The binder covers a largely helical patch of the recombination protein RecR from Dehalococcoides mccartyi. Methionine, leucine and proline side chains form a hydrophobic surface there, accompanied by polar and charged residues and short loops. The 91-residue minibinder meets this patch with its first and third helices.

Target sequence: MKDTSLPSTAGVVNKLIDSLGKLPGIGPKSAQRLAFYLMRAPEDQVISLSDTIRNIKNQISQCRICCNVADSELCPICQNTKRETNKICVVEQPQDILALEHVGVYRGYYHVLHGAISPTEGITSQNIRINELMVRLDNGQVEEIILATNPTTEGEATAMYLSRLITPLGIKVTRLARGLPFGTELEYADDVTLSRAMEGRQNF

Starting binder: GLSPAEAARMARLARLLIRLLWQLYAYAYEKLKEAMASGYLDSEKIKREQRAMVERFLKKYGIEPEDAAKMRKAAEDYINLLMKFAEAEMQ

Predicted starting complex, target first:
Amino acid sequence: MKDTSLPSTAGVVNKLIDSLGKLPGIGPKSAQRLAFYLMRAPEDQVISLSDTIRNIKNQISQCRICCNVADSELCPICQNTKRETNKICVVEQPQDILALEHVGVYRGYYHVLHGAISPTEGITSQNIRINELMVRLDNGQVEEIILATNPTTEGEATAMYLSRLITPLGIKVTRLARGLPFGTELEYADDVTLSRAMEGRQNF
Amino acid sequence: GLSPAEAARMARLARLLIRLLWQLYAYAYEKLKEAMASGYLDSEKIKREQRAMVERFLKKYGIEPEDAAKMRKAAEDYINLLMKFAEAEMQ
Repeated sequence: MKDTSLPSTAGVVNKLIDSLGKLPGIGPKSAQRLAFYLMRAPEDQVISLSDTIRNIKNQISQCRICCNVADSELCPICQNTKRETNKICVVEQPQDILALEHVGVYRGYYHVLHGAISPTEGITSQNIRINELMVRLDNGQVEEIILATNPTTEGEATAMYLSRLITPLGIKVTRLARGLPFGTELEYADDVTLSRAMEGRQNF
Repeated sequence: GLSPAEAARMARLARLLIRLLWQLYAYAYEKLKEAMASGYLDSEKIKREQRAMVERFLKKYGIEPEDAAKMRKAAEDYINLLMKFAEAEMQ
């Protein structure tokens, strides 16, 4: 818990420090530095940030098809009819899509699971968007599922589960190639490593 | 290779198999959800109902006996896989 005993500063500043300190990765010193930075920043910059933060809660939904972050019924990727319809790349989280799109070598559609199977955390197939993925496979247009879950115990367990569930449907299942260190998350991988993993993906 | 007519027939059967297996998955998904809420998974009843679903499907789409036997085998394997997953998740 952050120390809120800064009696020599205004209560509103302490509230800001406390609020910022609740964010993942933000410790007490970083929260203070951010708070005082915002106090000095131009007013229009602070108001713009505030509006953007508020609007996230009002405008964000999940894409009806792929469960990605969307501000309408479909995410921008699912709206793009020029993408390859025969492939779906399965990721754990929406930010993994950003990493793969930045590289630019993959041109199909995505599916976001919003988690990974974890017996130790009580996360089962019922707690993540597996059923939504299976619904997409009913129409017979999908020829390949690329499993792009993270190279972690949970990500590999999820990939194994999906492979066993999907392979009987006659759909090719592939897995990103080994070149990503175990325990990493896709969003932190550099572009060259991620590109090689996508291009070198293997039948799973 | 296959003639165009034989290729079309095989493609139809493949699409129907996908539809059948998907229906078996959807049924198992709902029954697992119910079982997790109640704490009880009636494996034999679920598999019996899924086998009945397979027979109704084969009749509905007029599947020839030779092809029906192959689809029945694939469906049975999938039914058993789905049950193994359901049982593991109940633990």

Nothing here is measured: the structures are predictions, and every outcome is computed from them. Each variant is compared with its parent, the best design up to that point. All residues mentioned with numbers above 100 belong to the target, and the rest to the binder.

## Variant 1: L32E

Leu32, on helix 1, rests against the target's Gln126. With glutamate in its place, predicted affinity increases. Glu32 only grazes Ser125 and Gln126, but a backbone hydrogen bond appears between the binder's Tyr29 and Gln126. A polar side chain probably suits these polar neighbors better than leucine does. The change is kept.

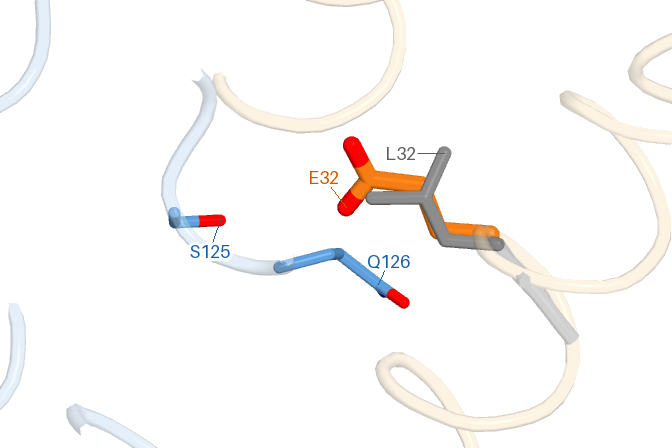
L32E beside Ser125 and Gln126, with the old side chain in gray, the new one in orange and target residues in blue. Only one of the repeated predictions is pictured each time, with dashes for its possible hydrogen bonds; the text goes by what most predictions agree on, which may be fewer bonds.

## Variant 2: W22L, E32S, K84E

On helix 1, Trp22 hydrogen-bonds to the backbone of the target's Met134 and touches Val135 and Asp138, while Glu32 brushes Ser125 and Gln126. On helix 3, Lys84 sits near the similarly charged Arg164. The combination is superior by the score and becomes the parent.

Leu22 reaches Leu137, Asp138 and Leu169, Ser32 hydrogen-bonds to Gln126, and Glu84 forms a salt bridge with Arg164. The hydrogen bonds from Tyr25 to Asn131 and Tyr29 to Gln126 disappear. Better hydrophobic fit and turning repulsion into attraction are both plausible reasons, but no single change can take the credit.

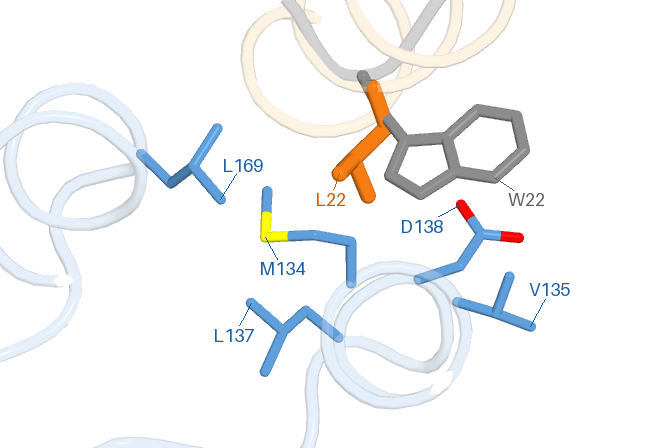
W22L among target residues Met134, Val135, Leu137, Asp138 and Leu169.

## Variant 3: F85R

Phe85, on helix 3, lies against the target's Tyr161, Arg164 and Leu165. Arginine here is computed to be slightly favorable and is carried forward. It retains only the Tyr161 contact and brings a positive charge near Arg164, while the binder's Leu22 picks up Met134. These contacts do not clearly explain the small gain.

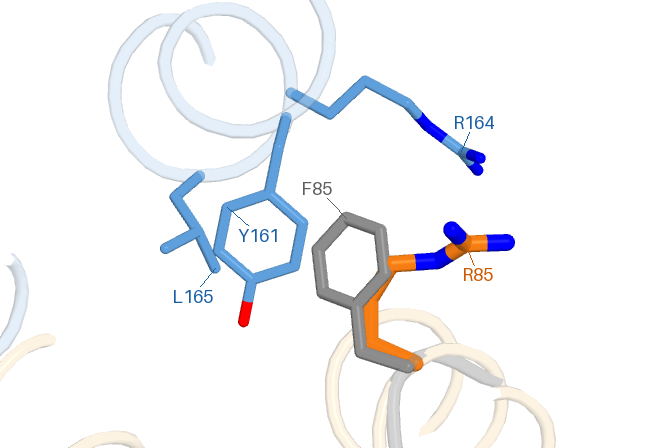
F85R with the target's Tyr161, Arg164 and Leu165.

## Variant 4: R19K, Y27H, R85F

Arg19, on helix 1, forms a salt bridge with the target's Asp138. Tyr27 has no consistent target contact, and Arg85 leans on Tyr161 near Arg164. Predicted affinity decreases sharply, and the parent stays. The binder can no longer be placed reliably on the target, so there are no trustworthy new contacts to show which change is responsible.

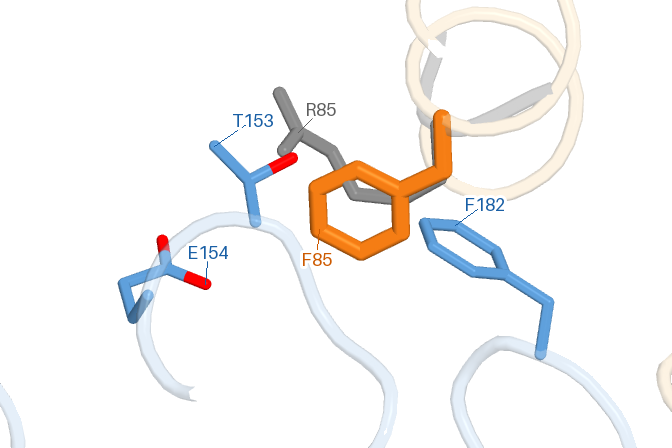
R85F with the parent overlaid on the new pose, showing the target's Thr153, Glu154 and Phe182.

## Variant 5: L22Y

Leu22 nestles against the target's Met134, Leu137 and Asp138. The tyrosine variant is far inferior by the score, so leucine remains. Tyr22 touches Val135 and Asp138, much as tryptophan does in the starting design. A restored hydrogen bond from Tyr25 to Asn131 and extra contacts from helix 3 to Arg164 and Ser125 do not compensate. A large aromatic ring probably fits this site less well than a compact aliphatic group.

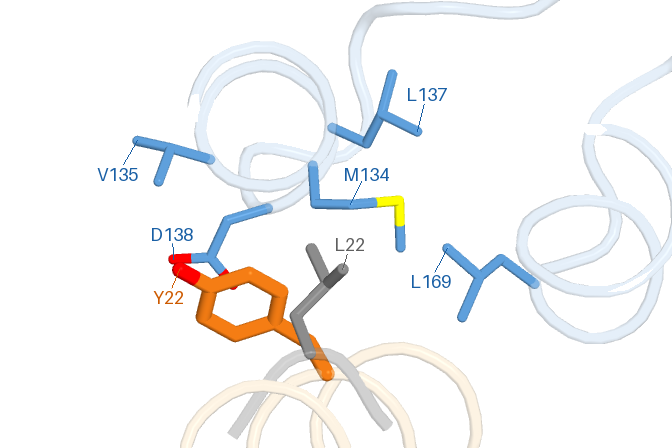
L22Y with the target's Met134, Val135, Leu137, Asp138 and Leu169.

## Variant 6: R19K, L21W, L22M

In the parent, Arg19 pairs with the target's Asp138, Leu21 covers Pro168 and Leu169, and Leu22 meets Met134, Leu137 and Asp138. Together these helix 1 changes are computed to be strongly unfavorable and are dropped. No dependable binding arrangement emerges. Tryptophan may crowd the surface around Pro168, although its effect cannot be separated from the other two.

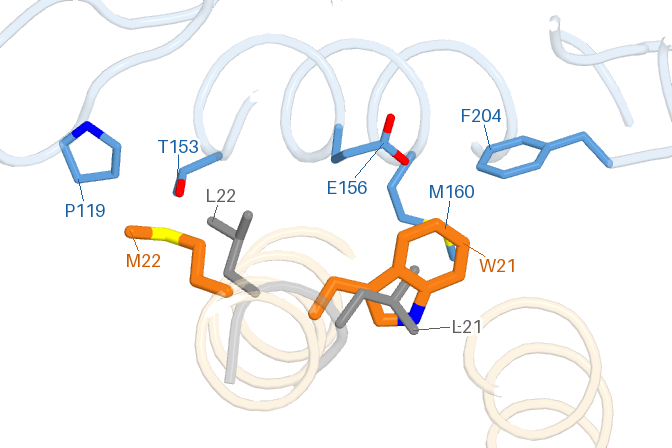
L22M and L21W with the parent overlaid on the new pose, showing the target's Pro119, Thr153, Glu156, Met160 and Phe204.

## Variant 7: I18R

Ile18, on helix 1, touches the target's Leu169. Predicted affinity increases with arginine, and this variant becomes the parent. Arg18 keeps that contact, extends to Ile171 and hydrogen-bonds to the Leu169 backbone. The likely advantage is that arginine does two jobs: its long carbon stem lies against hydrophobic residues while its tip donates a hydrogen bond to a carbonyl.

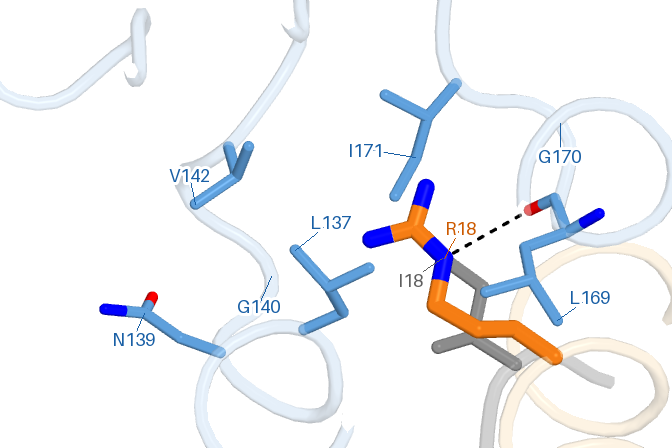
I18R with target residues including Asn139, Val142, Leu169 and Ile171.

## Variant 8: Y25L, Y29G, L81E

On helix 1, Tyr25 spans the target's Asn131, Met134 and Leu165, and Tyr29 covers Gln126 and Asn131. Leu81, on helix 3, rests on Arg164. By the score the variant is inferior, and it is set aside.

Leu25 holds Met134 and Leu165 but loses Asn131, Gly29 hardly reaches Gln126, and Leu22 loses Leu137. Glu81 adds a salt bridge to Arg164, and Ser32 and Met36 gain contacts with Gln126 and Thr124, respectively. Removing both rings and putting a flexible glycine in a helix may cost more than these additions return.

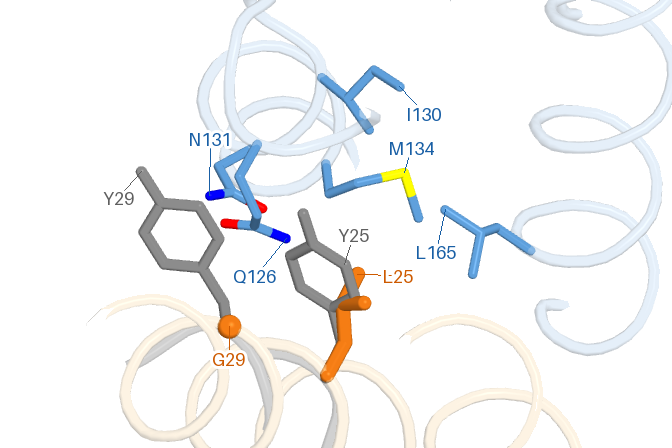
Y25L and Y29G facing the target's Gln126, Ile130, Asn131, Met134 and Leu165.

## Variant 9: Y78I

Tyr78, on helix 3, sits against the target's Leu165 and Pro168 and hydrogen-bonds to the Leu165 backbone. Predicted affinity is essentially unchanged, and the parent is retained. Ile78 touches only Pro168, and Leu22 loses Met134 and Leu137. New contacts from Arg18 to the Asn139 backbone, Leu81 to Tyr161 and Arg85 to Ser125 may offset this. The tyrosine's hydrogen bond appears dispensable.

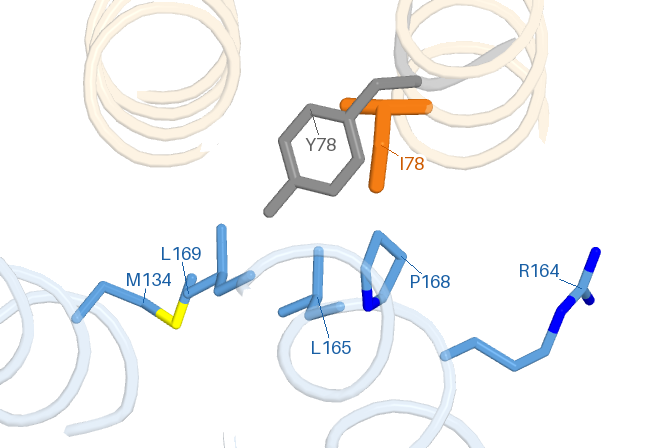
Y78I near the target's Met134, Arg164, Leu165, Pro168 and Leu169.

## Variant 10: Y25H, R85F, E89D

Tyr25 contacts the target's Asn131, Met134 and Leu165, and Arg85 contacts Tyr161. Glu89, late in helix 3, touches Thr124 and hydrogen-bonds to the side chain and backbone of Ser125. The variant scores about level with the parent and is not adopted.

His25 keeps the tyrosine's partners, Phe85 adds Arg164 and Leu165, and Met36 reaches Gln126, while Asp89 loses the backbone bond. Small gains and losses may cancel.

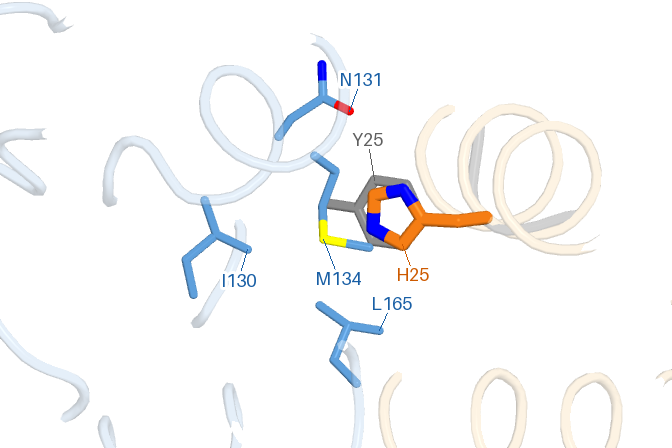
Y25H with the target's Ile130, Asn131, Met134 and Leu165.

## Variant 11: E89D

Here Glu89, which touches the target's Thr124 and hydrogen-bonds to Ser125, is shortened on its own. The change is computed to be neutral, so glutamate stays. Asp89 reproduces the same interactions, suggesting that either carboxylate can reach the serine. Elsewhere, Arg85 gains Ser125 and Leu22 loses Met134 and Leu137.

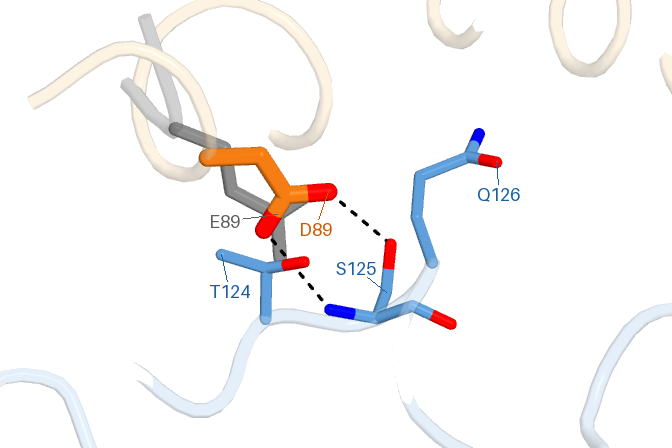
E89D beside the target's Thr124, Ser125 and Gln126.

## Variant 12: R18S

Arg18 lies along the target's Leu169 and Ile171 and bonds to the Leu169 backbone. With serine, predicted affinity decreases steeply, and arginine is kept. The prediction no longer settles on a credible placement for the binder. Serine is presumably too short to supply either the hydrophobic contact that isoleucine and arginine share or arginine's hydrogen bond.

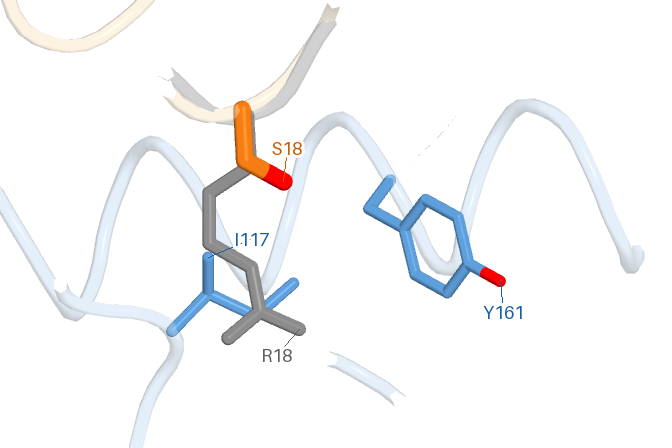
R18S with the parent overlaid on the new pose, showing the target's Ile117 and Tyr161.

## Variant 13: Y25I

The ring of Tyr25 covers the target's Asn131, Met134 and Leu165. Isoleucine is neither superior nor inferior by the score, and the parent stands. Ile25 keeps Met134 and Leu165, while Ser32 settles against Gln126 and Leu22 loses Leu137. The hydrophobic contacts seem to be the useful part of position 25, with Asn131 optional.

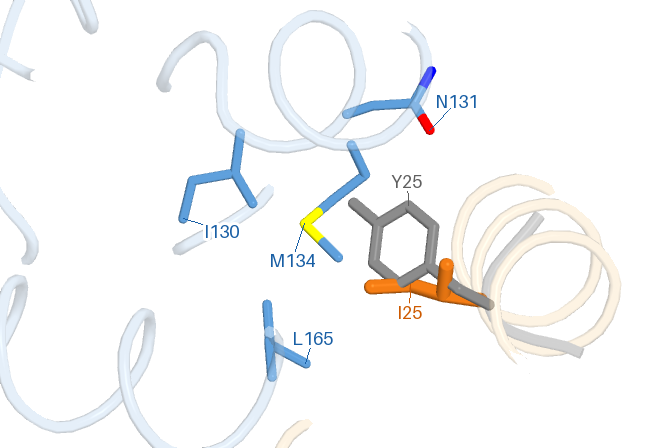
Y25I opposite the target's Ile130, Asn131, Met134 and Leu165.

## Variant 14: R19I

In the current parent, Arg19 only skims the target's Asp138. Predicted affinity holds steady with isoleucine, which is not carried forward. Ile19 has no lasting target contact, and Leu22 loses Met134 and Leu137. Position 19 probably contributes little in this background.

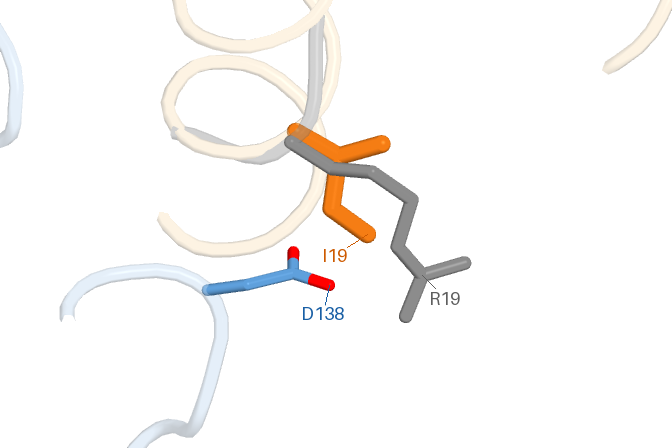
R19I with the target's Asp138.

## Variant 15: R19K, S32D, R85F

Arg19 and Ser32 make glancing contact with the target's Asp138 and Gln126, respectively, and Arg85 rests on Tyr161. The set is computed to make little difference, leaving the parent in place.

Lys19 finds no steady partner, Asp32 grazes Gln126, and Phe85 adds Arg164 and Leu165. Arg18 gains a hydrogen bond to the Val142 backbone, while Leu22 loses Met134. Since R19K and R85F are tolerated here, the drop in variant 4 may reflect Y27H or a different background, notably the absence of Arg18.

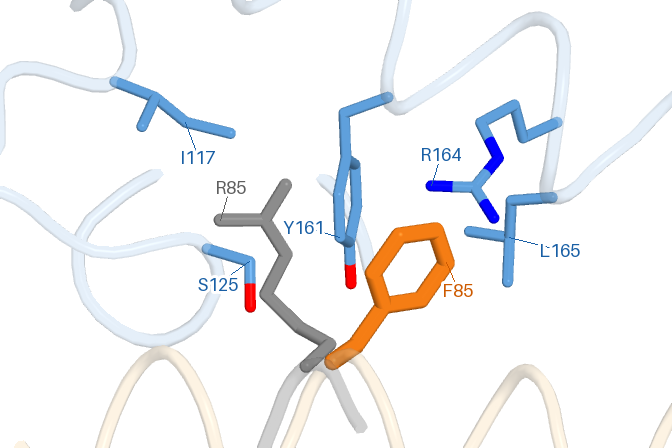
R85F among the target's Ile117, Ser125, Tyr161, Arg164 and Leu165.

## Variant 16: R85W

Arg85 has the target's Tyr161 as its partner. Tryptophan ranks about the same by the score, so arginine remains. Trp85 contacts Ile117 as well as Tyr161 and hydrogen-bonds to Ser125, while Lys33 gains Gln126 and Leu22 loses Met134. A richer set of contacts need not raise predicted affinity.

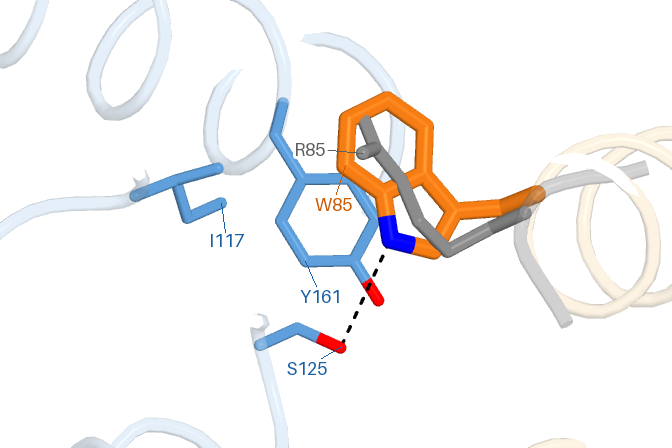
R85W with the target's Ile117, Ser125 and Tyr161.

## Variant 17: M10R, Y29F, E89D

Met10, on helix 1, has no regular target contact. Tyr29 lies on the target's Gln126 and Asn131, and Glu89 engages Thr124 and Ser125. Predicted affinity barely moves, and none of the changes is kept.

Arg10 stays unengaged, Asp89 preserves the glutamate's contacts, and Phe29 keeps both partners and adds a backbone hydrogen bond with Gln126. Elsewhere, Arg18 bonds to the Asn139 backbone, Met36 meets Thr124 and Gln126, and Leu22 loses Leu137. The hydroxyl of Tyr29 seems unnecessary.

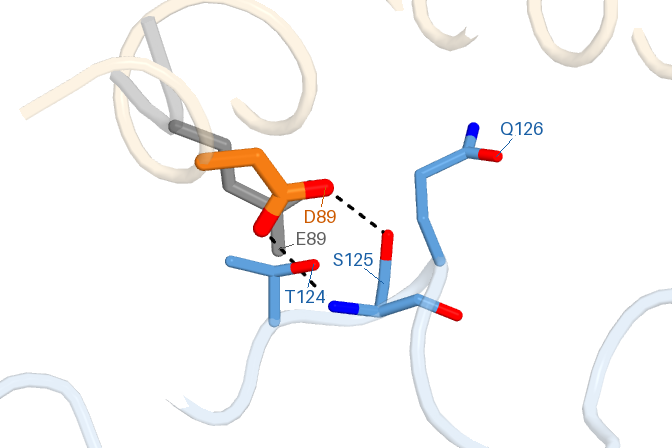
E89D with target residues Thr124, Ser125 and Gln126.

## Variant 18: R85F

Arg85, lying against the target's Tyr161, returns to phenylalanine with no other change. The computed effect is negligible, and the parent is retained. Phe85 covers Tyr161, Arg164 and Leu165, and Lys33 reaches Gln126. Arg18 trades its packing against Leu169 for a hydrogen bond to the Val142 backbone. Arginine's slight edge in variant 3 does not show in this background.

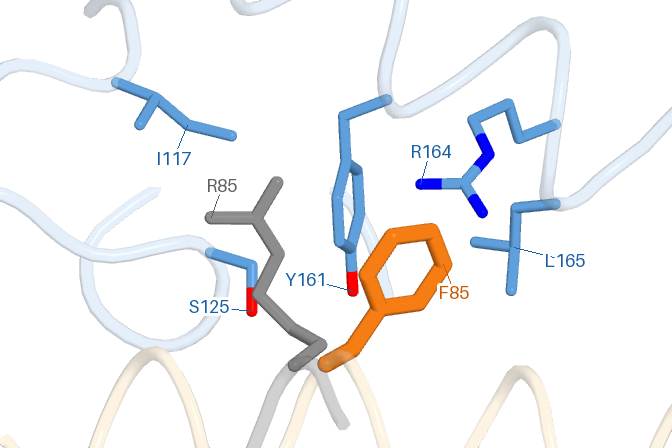
R85F shown with the target's Ile117, Ser125, Tyr161, Arg164 and Leu165.

## The design and the target's preferences

The best design overall is variant 7, which differs from the start by I18R, W22L, L32S, K84E and F85R. It is far superior to the start by the score, and its interface is predicted with confidence.

Its sequence: GLSPAEAARMARLARLLRRLLLQLYAYAYEKSKEAMASGYLDSEKIKREQRAMVERFLKKYGIEPEDAAKMRKAAEDYINLLMERAEAEMQ

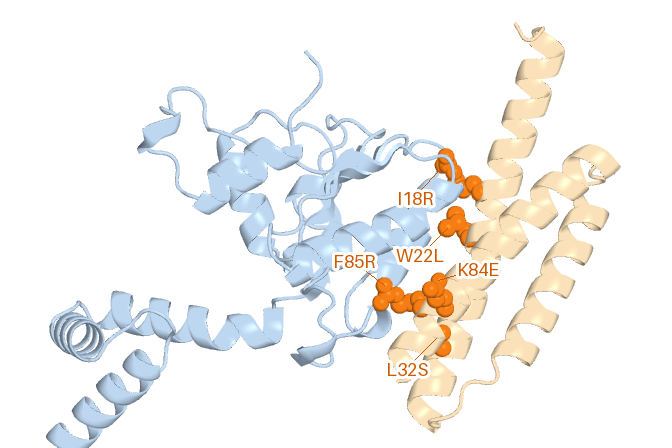
The whole final complex, with the target in pale blue, the binder in pale orange and side chains that differ from the start as orange spheres.

The predictions favor a binder anchored by helix 1 around the target's Leu169. Position 18 does best with arginine, which combines hydrophobic contact with a hydrogen bond to the target's backbone. Position 22 favors a compact aliphatic residue, leucine. Leu21 completes this cluster against Pro168 and Leu169, although it is never varied alone.

Further along the helix, position 25 accepts several side chains that cover the target's Met134 and Leu165. Position 29 accepts tyrosine or phenylalanine, and position 32 appears to prefer a polar residue beside Gln126.

Helix 3 is more permissive. Tyrosine or isoleucine serves at 78 against the target's Pro168, arginine or a large aromatic at 85 against Tyr161, and either acidic residue at 89 against Ser125. Glutamate at 84 is a reasonable match for Arg164, though its support comes only from a combined change.

The predictions argue most clearly against serine at 18 and tyrosine at 22. With less certainty about the cause, they also disfavor the combinations that put tryptophan at 21, put histidine at 27, or strip the rings from both 25 and 29, even when the last brings an extra salt bridge.